# Antibody Fv variants against a Bacillota LysM peptidoglycan-binding domain-containing protein

Target sequence: MEYLIYRVRKGENAEDVARKTGVAARRICALNNCREEQIEEGVRLLIAQAEGREYVVRPFDSLSSVARRFNVSEKHILENNALTSPTLFIGQKLYV

Starting heavy (HC) and light (LC) chains, each numbered sequentially: VH: EVQLQQSGAELVKPGASVKLSCTASGFTITDYNIHWVKQRPEKGLEWIGRIDPEDGDTKYDPKFQDKATITADTSSNTAYLQLSSLTSEDTAVYYCAGRQVLNFEYWGQGTTLTVSS VL: DIQMTQSPASLSASVGETVTITCRASGNINESLAWYQQKQGKSPQLLVYNADILEDGVPSRFSGSGSGTQYSLKINSLQPEDFGSYYCQHYSGKSWTFGGGTKLEIK

Structure prediction before any mutation:
């Protein structure tokens, strides 16, 4: 695990922090023993980033195409990134 | 070792100003919000205000808005509390406290300020 | 502005007793509440945060509870080292608000 201190920026909510750090909002809250509504500007959060190669989701990516590209299982990507759905968003950060 | 070390006791006359310091060791103050707390004898804890050392943003309790000025110097890893126009009501112990996340916080040892004519 | 009303202001109890200290917030604070212990001449020490989460190293005889506007700190089976002052604290974003405190004295 790679750890960092993330300072919440103006206008950011939990989902914004999750997208920028590549860590699901529920994992961030679990590690910091906080609720999503407590994530406000200026709050510092301990972020535990998954190990592996960083990949930013591109247009037309699917979970299966990313898994194939990096020679890993779809299950590995879901678990390593704490994803509850196979749906990927363009610009989403993954650790593969 | 992580700690907040506060400056020593102060004895000052009414009407003067004083600047109290709070130096972090073992961590970088820009990783924390720094709060100042007042405690008079036989009184509870009173929040004075807070600074975010990263951008210098401050917020004060309205009671201290015209009394206190909080600053930080990141190059010396130190936060400051300046108190102006001192009166006997300012006689107290002053604490600094750093909070990074909800359960990561450190308190300084306190600085006793005595305002006496 | 949220105000915290802490009661009782003072409390006498014997070793081995169970005591409860309460805080009432002037509005819903969504469990953003901490409890501190302060011994004479020392800095405050965090006991509980987010209403019911015990700080590491705090004995399990301490417990916090509550929601909305009503919160409590319970100390089971008081020990000699538990005597001192206790404070609740509401925290939000950039600010803190302390309750008035409770002085817990040995009977």
């Amino acid at each position: 695990m790679e750890y960092l201190i993330y300072r919440v920026r103006k206008g950011e909510n939990a989902e914004d922090v999750a997208r920028k750090t590549g860590v699901a909002a529920r994992r961030i809250c679990a590690l910091n023993n906080c609720r999503e509504e407590q994530i406000e500007e200026g709050v510092r959060l301990l972020i535990a980033q998954a190990e592996g190669r960083e990949y930013v989701v591109r247009p037309f990516d699917s979970l299966s195409s990313v898994a194939r590209r990096f020679n890993v299982s779809e299950k590995h990507i879901l678990e390593n990134n704490a994803l509850t759905s196979p749906t990927l968003f363009i610009g989403q950060k993954l650790y593969v | 070792e992580v700690q907040l070390q506060q400056s020593g006791a102060e004895l000052v006359k009414p009407g003067a100003s004083v600047k109290l310091s709070c130096t972090a060791s073992g961590f970088t103050i820009t990783d924390y919000n720094i709060h100042w707390v007042k405690q008079r004898p036989e009184k509870g804890l009173e929040w004075i205000g807070r600074i975010d050392p990263e951008d210098g943003d401050t917020k004060y309790d309205p009671k201290f808005q015209d009394k206190a000025t909080i600053t930080a110097d990141t190059s010396s890893n130190t936060a400051y509390l300046q108190l102006s126009s001192l009166t006997s009501e300012d006689t107290a112990v002053y604490y600094c406290a750093g909070r990074q996340v909800l359960n990561f916080e450190y308190w300084g040892q306190g600085t006793t300020l005595t305002v006496s004519s | 502005d949220i105000q915290m009303t802490q009661s009782p202001a003072s409390l006498s109890a014997s070793v081995g007793e169970t005591v409860t200290i309460t805080c009432r917030a002037s509005g819903n604070i969504n469990e953003s509440l901490a409890w501190y212990q302060q011994k004479q001449g020392k800095s405050p020490q965090l006991l509980v945060y987010n209403a019911d989460i015990l700080e590491d190293g705090v004995p399990s005889r301490f417990s916090g509870s509550g929601s909305g506007t009503q919160y409590s700190l319970k100390i089971n089976s008081l020990q000699p080292e538990d005597f001192g002052s206790y404070y609740c604290q509401h925290y939000s974003g950039k600010s803190w608000t302390f309750g008035g405190g409770t002085k817990l004295e040995i009977k």

All structures and binding outcomes here were computed by a prediction model, not measured.

## HC Asp31→Phe, Asp52→Tyr, Glu54→Gln; LC Tyr49→Asn

HC Asp31 grazed target Ile5 and Arg44, HC Asp52 formed salt bridges with target Arg7 and Arg44, and HC Glu54 lay against that Arg7. LC Tyr49 packed against and hydrogen-bonded to target Asn33. The variant ranked lower than the starting design. It could not be placed reliably, perhaps because three acids facing an arginine-rich surface were gone.

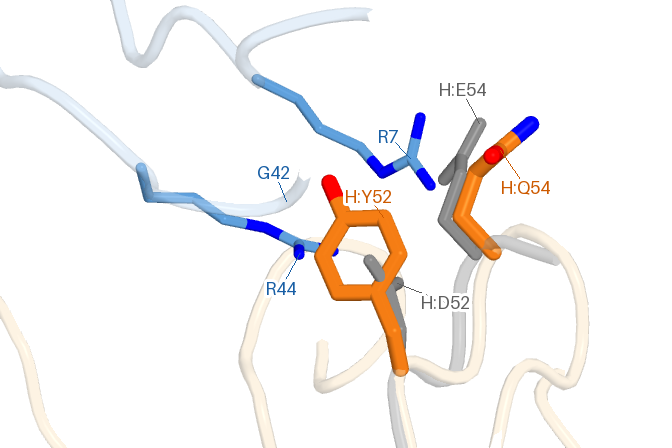
HC Asp52→Tyr and Glu54→Gln overlaid on the earlier pose near target Arg7 and Arg44, with old side chains gray, new ones orange and target residues blue. These views use one predicted model apiece and draw its polar contacts as dashes; the description keeps to bonds found in a majority of the models.

## HC Asp55→Glu; LC Tyr49→Thr, Asn50→Tyr

HC Asp55 paired with target Arg7, close to the like-charged Glu41. LC Tyr49 and Asn50 both hydrogen-bonded to target Asn33, and Asn50 also to target Gln38. These edits were predicted to weaken binding. No dependable pose emerged; disruption of the LC hydrogen bonds may have contributed.

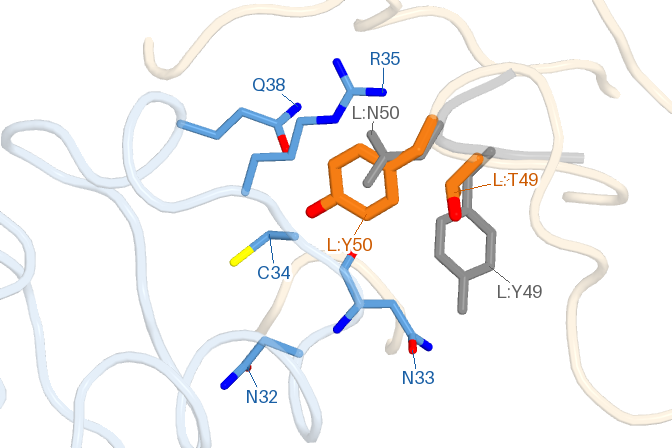
LC Asn50→Tyr and Tyr49→Thr near target Asn33 and Gln38.

## HC Thr30→Glu, Asp52→Lys, Pro53→Glu, Leu102→Tyr

Target Arg44 met the HC Thr30 backbone, Asp52 and, marginally, Pro53, while HC Leu102 rested on target Cys34. The variant was less likely to bind, by the model. Its pose was uncertain, but lysine at HC 52 would plausibly repel the arginines that aspartate had paired with.

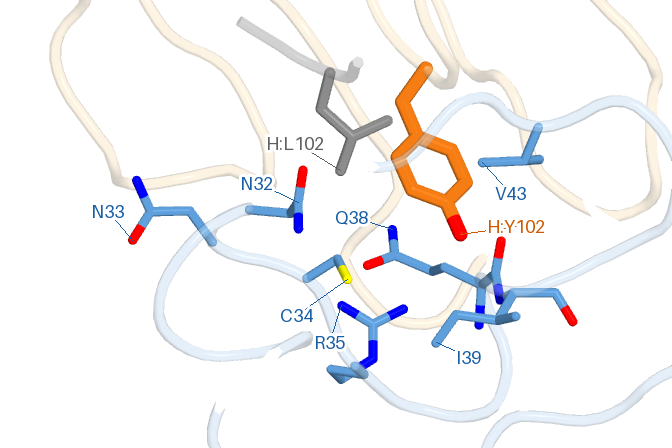
HC Leu102→Tyr overlaid on the earlier pose near target Cys34 and Gln38.

## HC Ile29→Leu; LC Glu31→Arg, Tyr49→Phe

HC Ile29 had no stable contact, LC Glu31 brushed target Arg35, and framework residue LC Tyr49 engaged target Asn33. The variant ranked higher and became the incumbent. Phe49 kept the packing without the hydrogen bond, and the other two positions gained nothing, so the contacts did not explain the improvement.

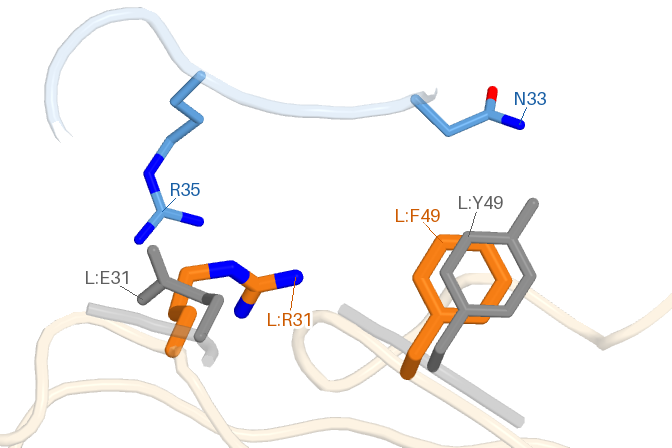
LC Tyr49→Phe and Glu31→Arg beside target Asn33 and Arg35.

## HC Asn33→Leu; LC Glu55→Ala

HC Asn33 hydrogen-bonded to target Arg44 and the Gly42 backbone; LC Glu55 had no lasting contact. This was a poorer predicted binder than the incumbent. Leucine's nonpolar side chain barely reached either partner, a loss that probably outweighed a new hydrogen bond from LC Lys94 to the target Glu41 backbone.

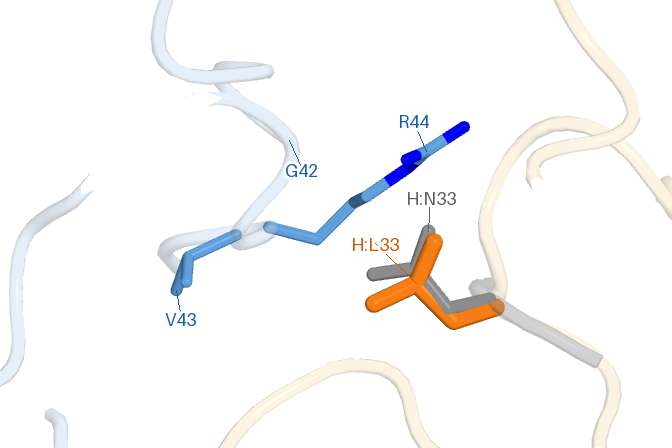
HC Asn33→Leu beside target Gly42 and Arg44.

## HC Glu54→Gln, Asn103→Thr; LC Phe49→Ser, Gly93→Arg

HC Glu54 packed against target Arg7, and LC Phe49 against target Asn33. HC Asn103 skimmed target Asn32 and Asn33, as LC Gly93 did target Glu40. The variant ranked lower. No trustworthy pose resulted, possibly reflecting the lost acid or aromatic ring.

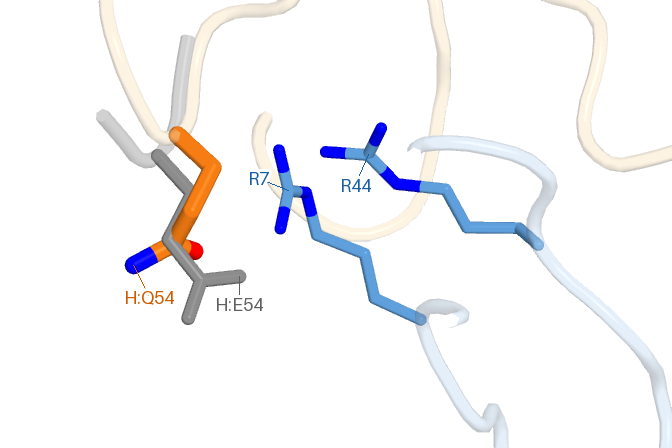
HC Glu54→Gln near target Arg7 and Arg44.

## HC Tyr32→Phe; LC Ser32→Asn

HC Tyr32 grazed target Arg44, and LC Ser32 hydrogen-bonded to target Arg35. Predicted to bind more tightly, this variant became the incumbent. HC Phe32 remained peripheral, while LC Asn32 bonded to both target Arg35 and Gln38. The longer amide may have bridged them better than a hydroxyl, though the edits were not separated.

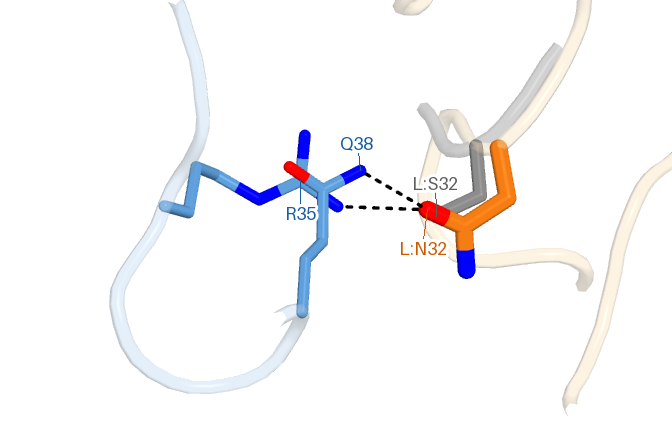
LC Ser32→Asn beside target Arg35 and Gln38.

## HC Asn33→Gln, Gln100→Tyr, Val101→Gln

HC Asn33 bonded to target Gly42 and Arg44. In CDR-H3, Gln100 lay against target Ile5 and Arg44, and Val101 against target Asn32. The variant was predicted to bind more weakly. Gln101 added a hydrogen bond to target Asn32, but Tyr100 kept only Ile5 and Gln33 lost both bonds, suggesting that amide length mattered.

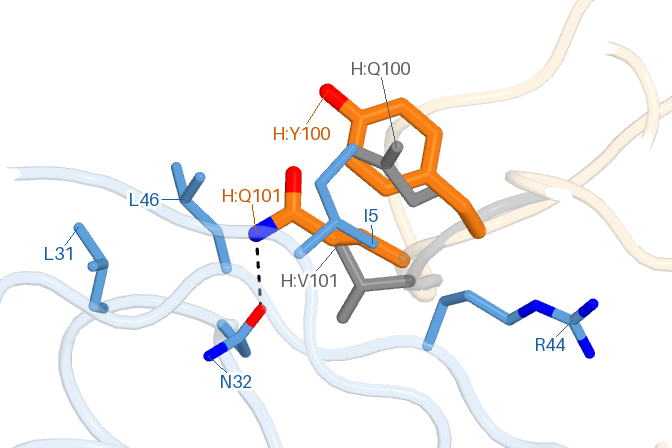
HC Val101→Gln and Gln100→Tyr near target Ile5, Asn32 and Arg44.

## HC Asp31→Tyr, Glu54→Trp

HC Asp31 rested on target Ile5, and HC Glu54 on target Arg7. The pair ranked below the incumbent. Trp54 still packed against Arg7, but Tyr31 only brushed target Arg44. Aromatic bulk apparently could not replace two negative charges here.

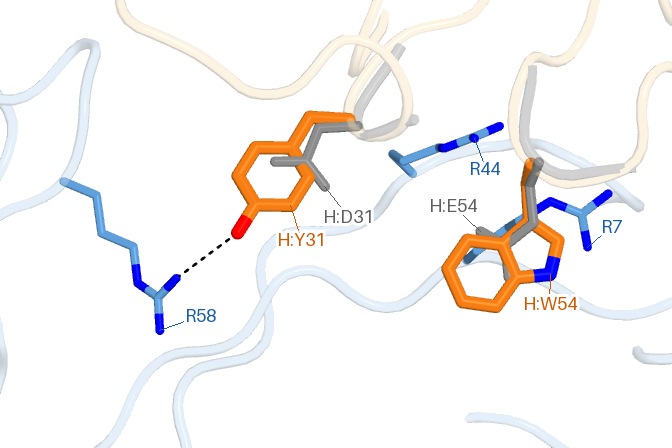
HC Glu54→Trp and Asp31→Tyr near target Arg7 and Arg44, with the old binder overlaid on the new pose.

## HC Asp31→Met

This edit changed only HC Asp31, the CDR-H1 residue against target Ile5. It was predicted to weaken binding. Despite being hydrophobic, methionine lost that packing and merely grazed target Arg44, so a short acid probably suited this spot better.

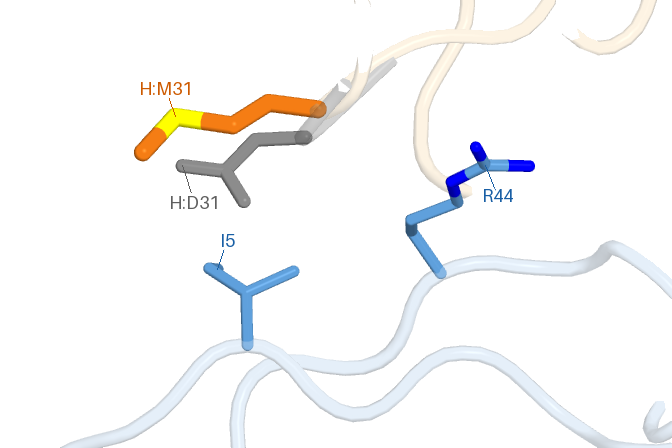
HC Asp31→Met near target Ile5 and Arg44.

## HC Val101→Ile; LC Asn32→Arg

HC Val101 packed against target Asn32, while LC Asn32 bridged target Arg35 and Gln38. The variant was far less likely to bind, by the model. Its pose was unresolved; repulsion from Arg35 or crowding at HC 101 could have been responsible.

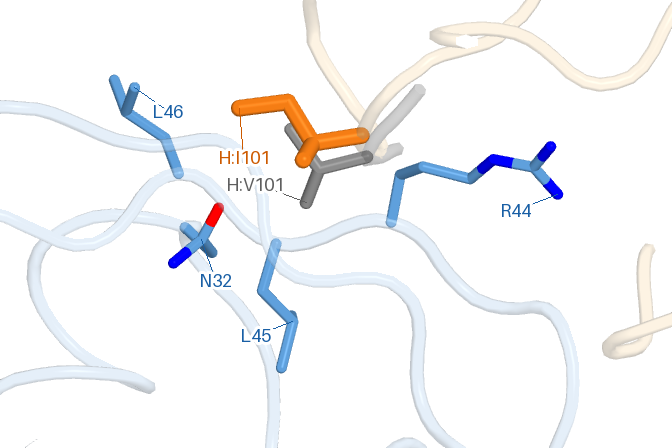
HC Val101→Ile near target Asn32, Arg44 and Leu45.

## LC Ile53→Lys

LC Ile53, in CDR-L2, made no persistent contact with the target. The edit gave a better predicted binder and a new incumbent. Lysine made no such contact either, leaving the gain unexplained.

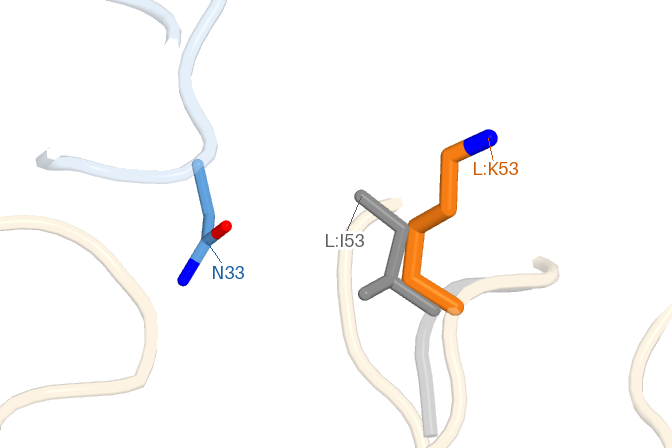
LC Ile53→Lys with target Asn33.

## HC Asp31→Asn, Asp55→Gln, Val101→Tyr; LC Phe49→Asp

HC Asp31 touched target Ile5, HC Asp55 paired with target Arg7, and LC Phe49 lay against target Asn33. HC Val101 packed against target Asn32, Val43 and Leu45 and shared a backbone hydrogen bond with Arg44. The variant ranked far lower. No reliable pose was found, perhaps because charge pairing and packing were disturbed together.

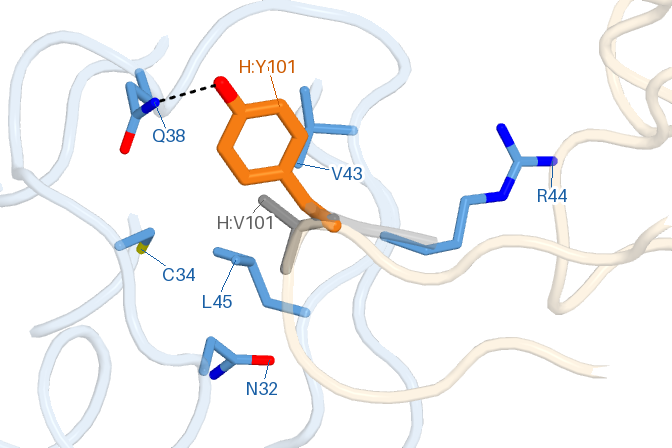
HC Val101→Tyr near target Asn32, Val43, Arg44 and Leu45.

## HC Glu105→Ile; LC Trp96→Tyr

Neither HC Glu105 nor LC Trp96 touched the target consistently. The variant was predicted to bind much more weakly. The replacements made no steady contacts either, so any effect was presumably indirect, perhaps through loop shape.

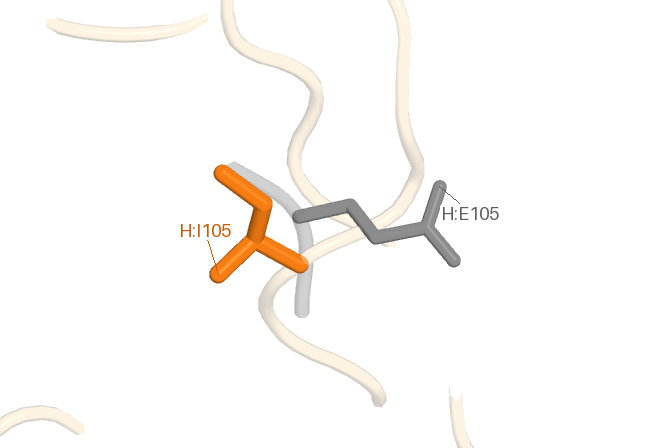
HC Glu105→Ile, with no target residue close enough to draw.

## HC Leu102→Ile; LC Phe49→Tyr, Glu55→Ala, Trp96→Val

HC Leu102 packed against target Cys34 and Gln38, and LC Phe49 against target Asn33. LC Glu55 and Trp96 lacked stable contacts. The variant ranked higher and took over as incumbent.

Tyr49 regained its hydrogen bond to target Asn33, Ile102 kept only Gln38, and Ala55 and Val96 made no steady contact. HC Val101 exchanged target Asn32 and Leu45 for Gln38, and the backbone bond with target Arg44 passed to HC Gln100. The restored hydroxyl or the resettled loop may have helped.

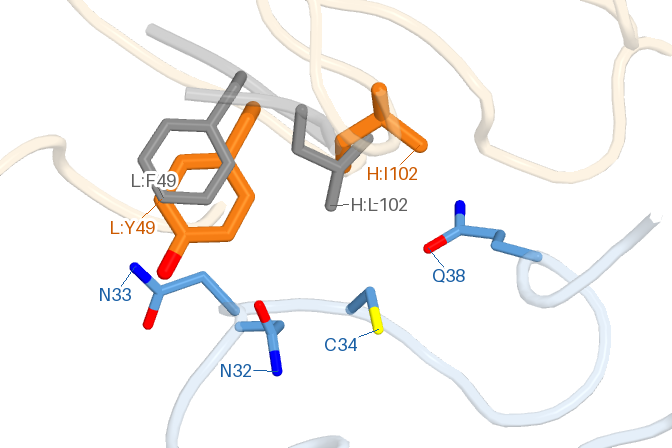
HC Leu102→Ile and LC Phe49→Tyr near target Asn33, Cys34 and Gln38.

## HC Gln100→Asn; LC Asn32→Ser, Lys53→Ile, Ser95→Ala

HC Gln100 held target Arg44 through packing and a backbone bond, and LC Asn32 bridged target Arg35 and Gln38. LC Lys53 and Ser95 had no steady partners. This was a much poorer predicted binder. Asn100 barely reached target Asn32 and Arg44, Ser32 kept only Arg35, and HC Val101 left target Val43. Shorter side chains likely contributed, as may the reversal of Lys53.

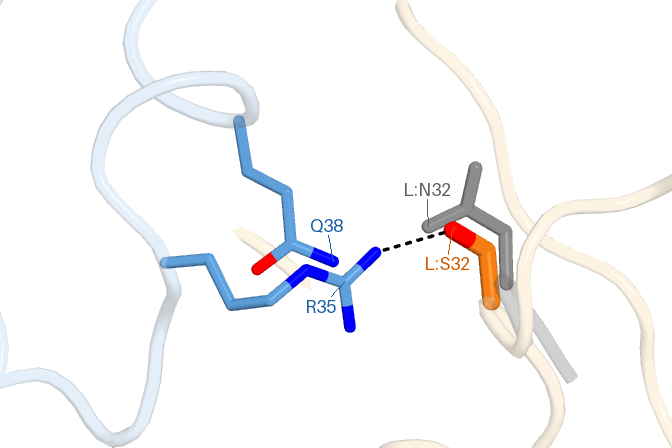
LC Asn32→Ser beside target Arg35 and Gln38.

## HC Thr30→Gln

HC Thr30 hydrogen-bonded to target Arg44 through its backbone. The variant ranked about level, and the incumbent stayed. Gln30 kept the bond, as expected for a main-chain contact, although HC Val101 lost its packing against target Gln38.

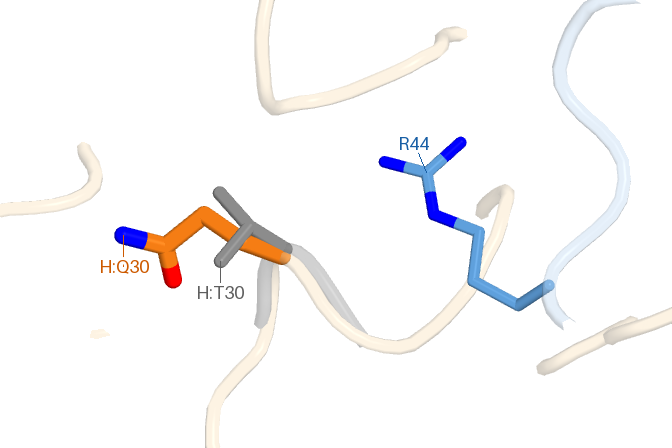
HC Thr30→Gln beside target Arg44.

## The final design

The best design carried HC Ile29→Leu, Tyr32→Phe and Leu102→Ile with LC Glu31→Arg, Ser32→Asn, Ile53→Lys, Glu55→Ala and Trp96→Val. It ranked far higher than the start, with moderate confidence in its predicted interface.

Final sequence: VH: EVQLQQSGAELVKPGASVKLSCTASGFTLTDFNIHWVKQRPEKGLEWIGRIDPEDGDTKYDPKFQDKATITADTSSNTAYLQLSSLTSEDTAVYYCAGRQVINFEYWGQGTTLTVSS VL: DIQMTQSPASLSASVGETVTITCRASGNINRNLAWYQQKQGKSPQLLVYNADKLADGVPSRFSGSGSGTQYSLKINSLQPEDFGSYYCQHYSGKSVTFGGGTKLEIK

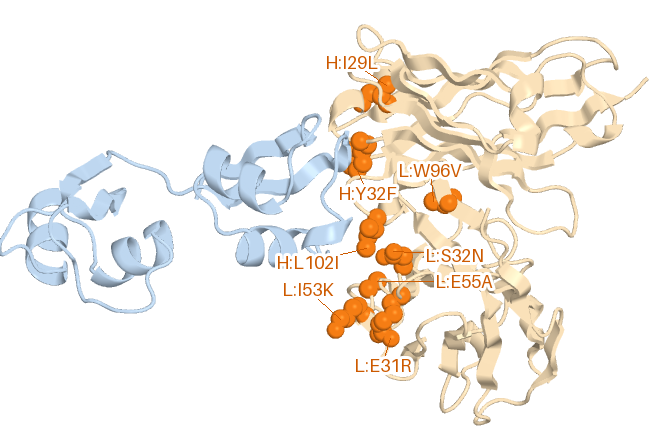
The final complex, target pale blue and binder pale orange, with side chains that differ from the start as orange spheres.

## What the predictions favored

Around target Arg7, Arg9 and Arg44, the predictions favored acids: HC Asp52, Glu54 and Asp55 all formed salt bridges in the final model. They also favored HC Asp31 against target Ile5, HC Asn33 bonding to target Gly42 and Arg44, and HC Gln100 against Arg44. HC 30 worked through its backbone and accepted threonine or glutamine.

Target Cys34, Gln38 and Val43 suited compact aliphatic residues, HC Val101 and Ile102. Target Arg35 and Gln38 suited neutral amides, LC Asn32 and Asn50, with Arg35 also bonding to the LC Asn30 backbone. Target Asn33 favored an aromatic ring at LC 49, and LC Lys53 helped without a clear contact.

Variants ranked lower when they replaced the HC acids, HC Asn33 or HC Val101, put a small polar residue at LC 49, or introduced a positive charge at HC 52 or LC 32. Most of those edits came in groups, so their individual costs remained uncertain.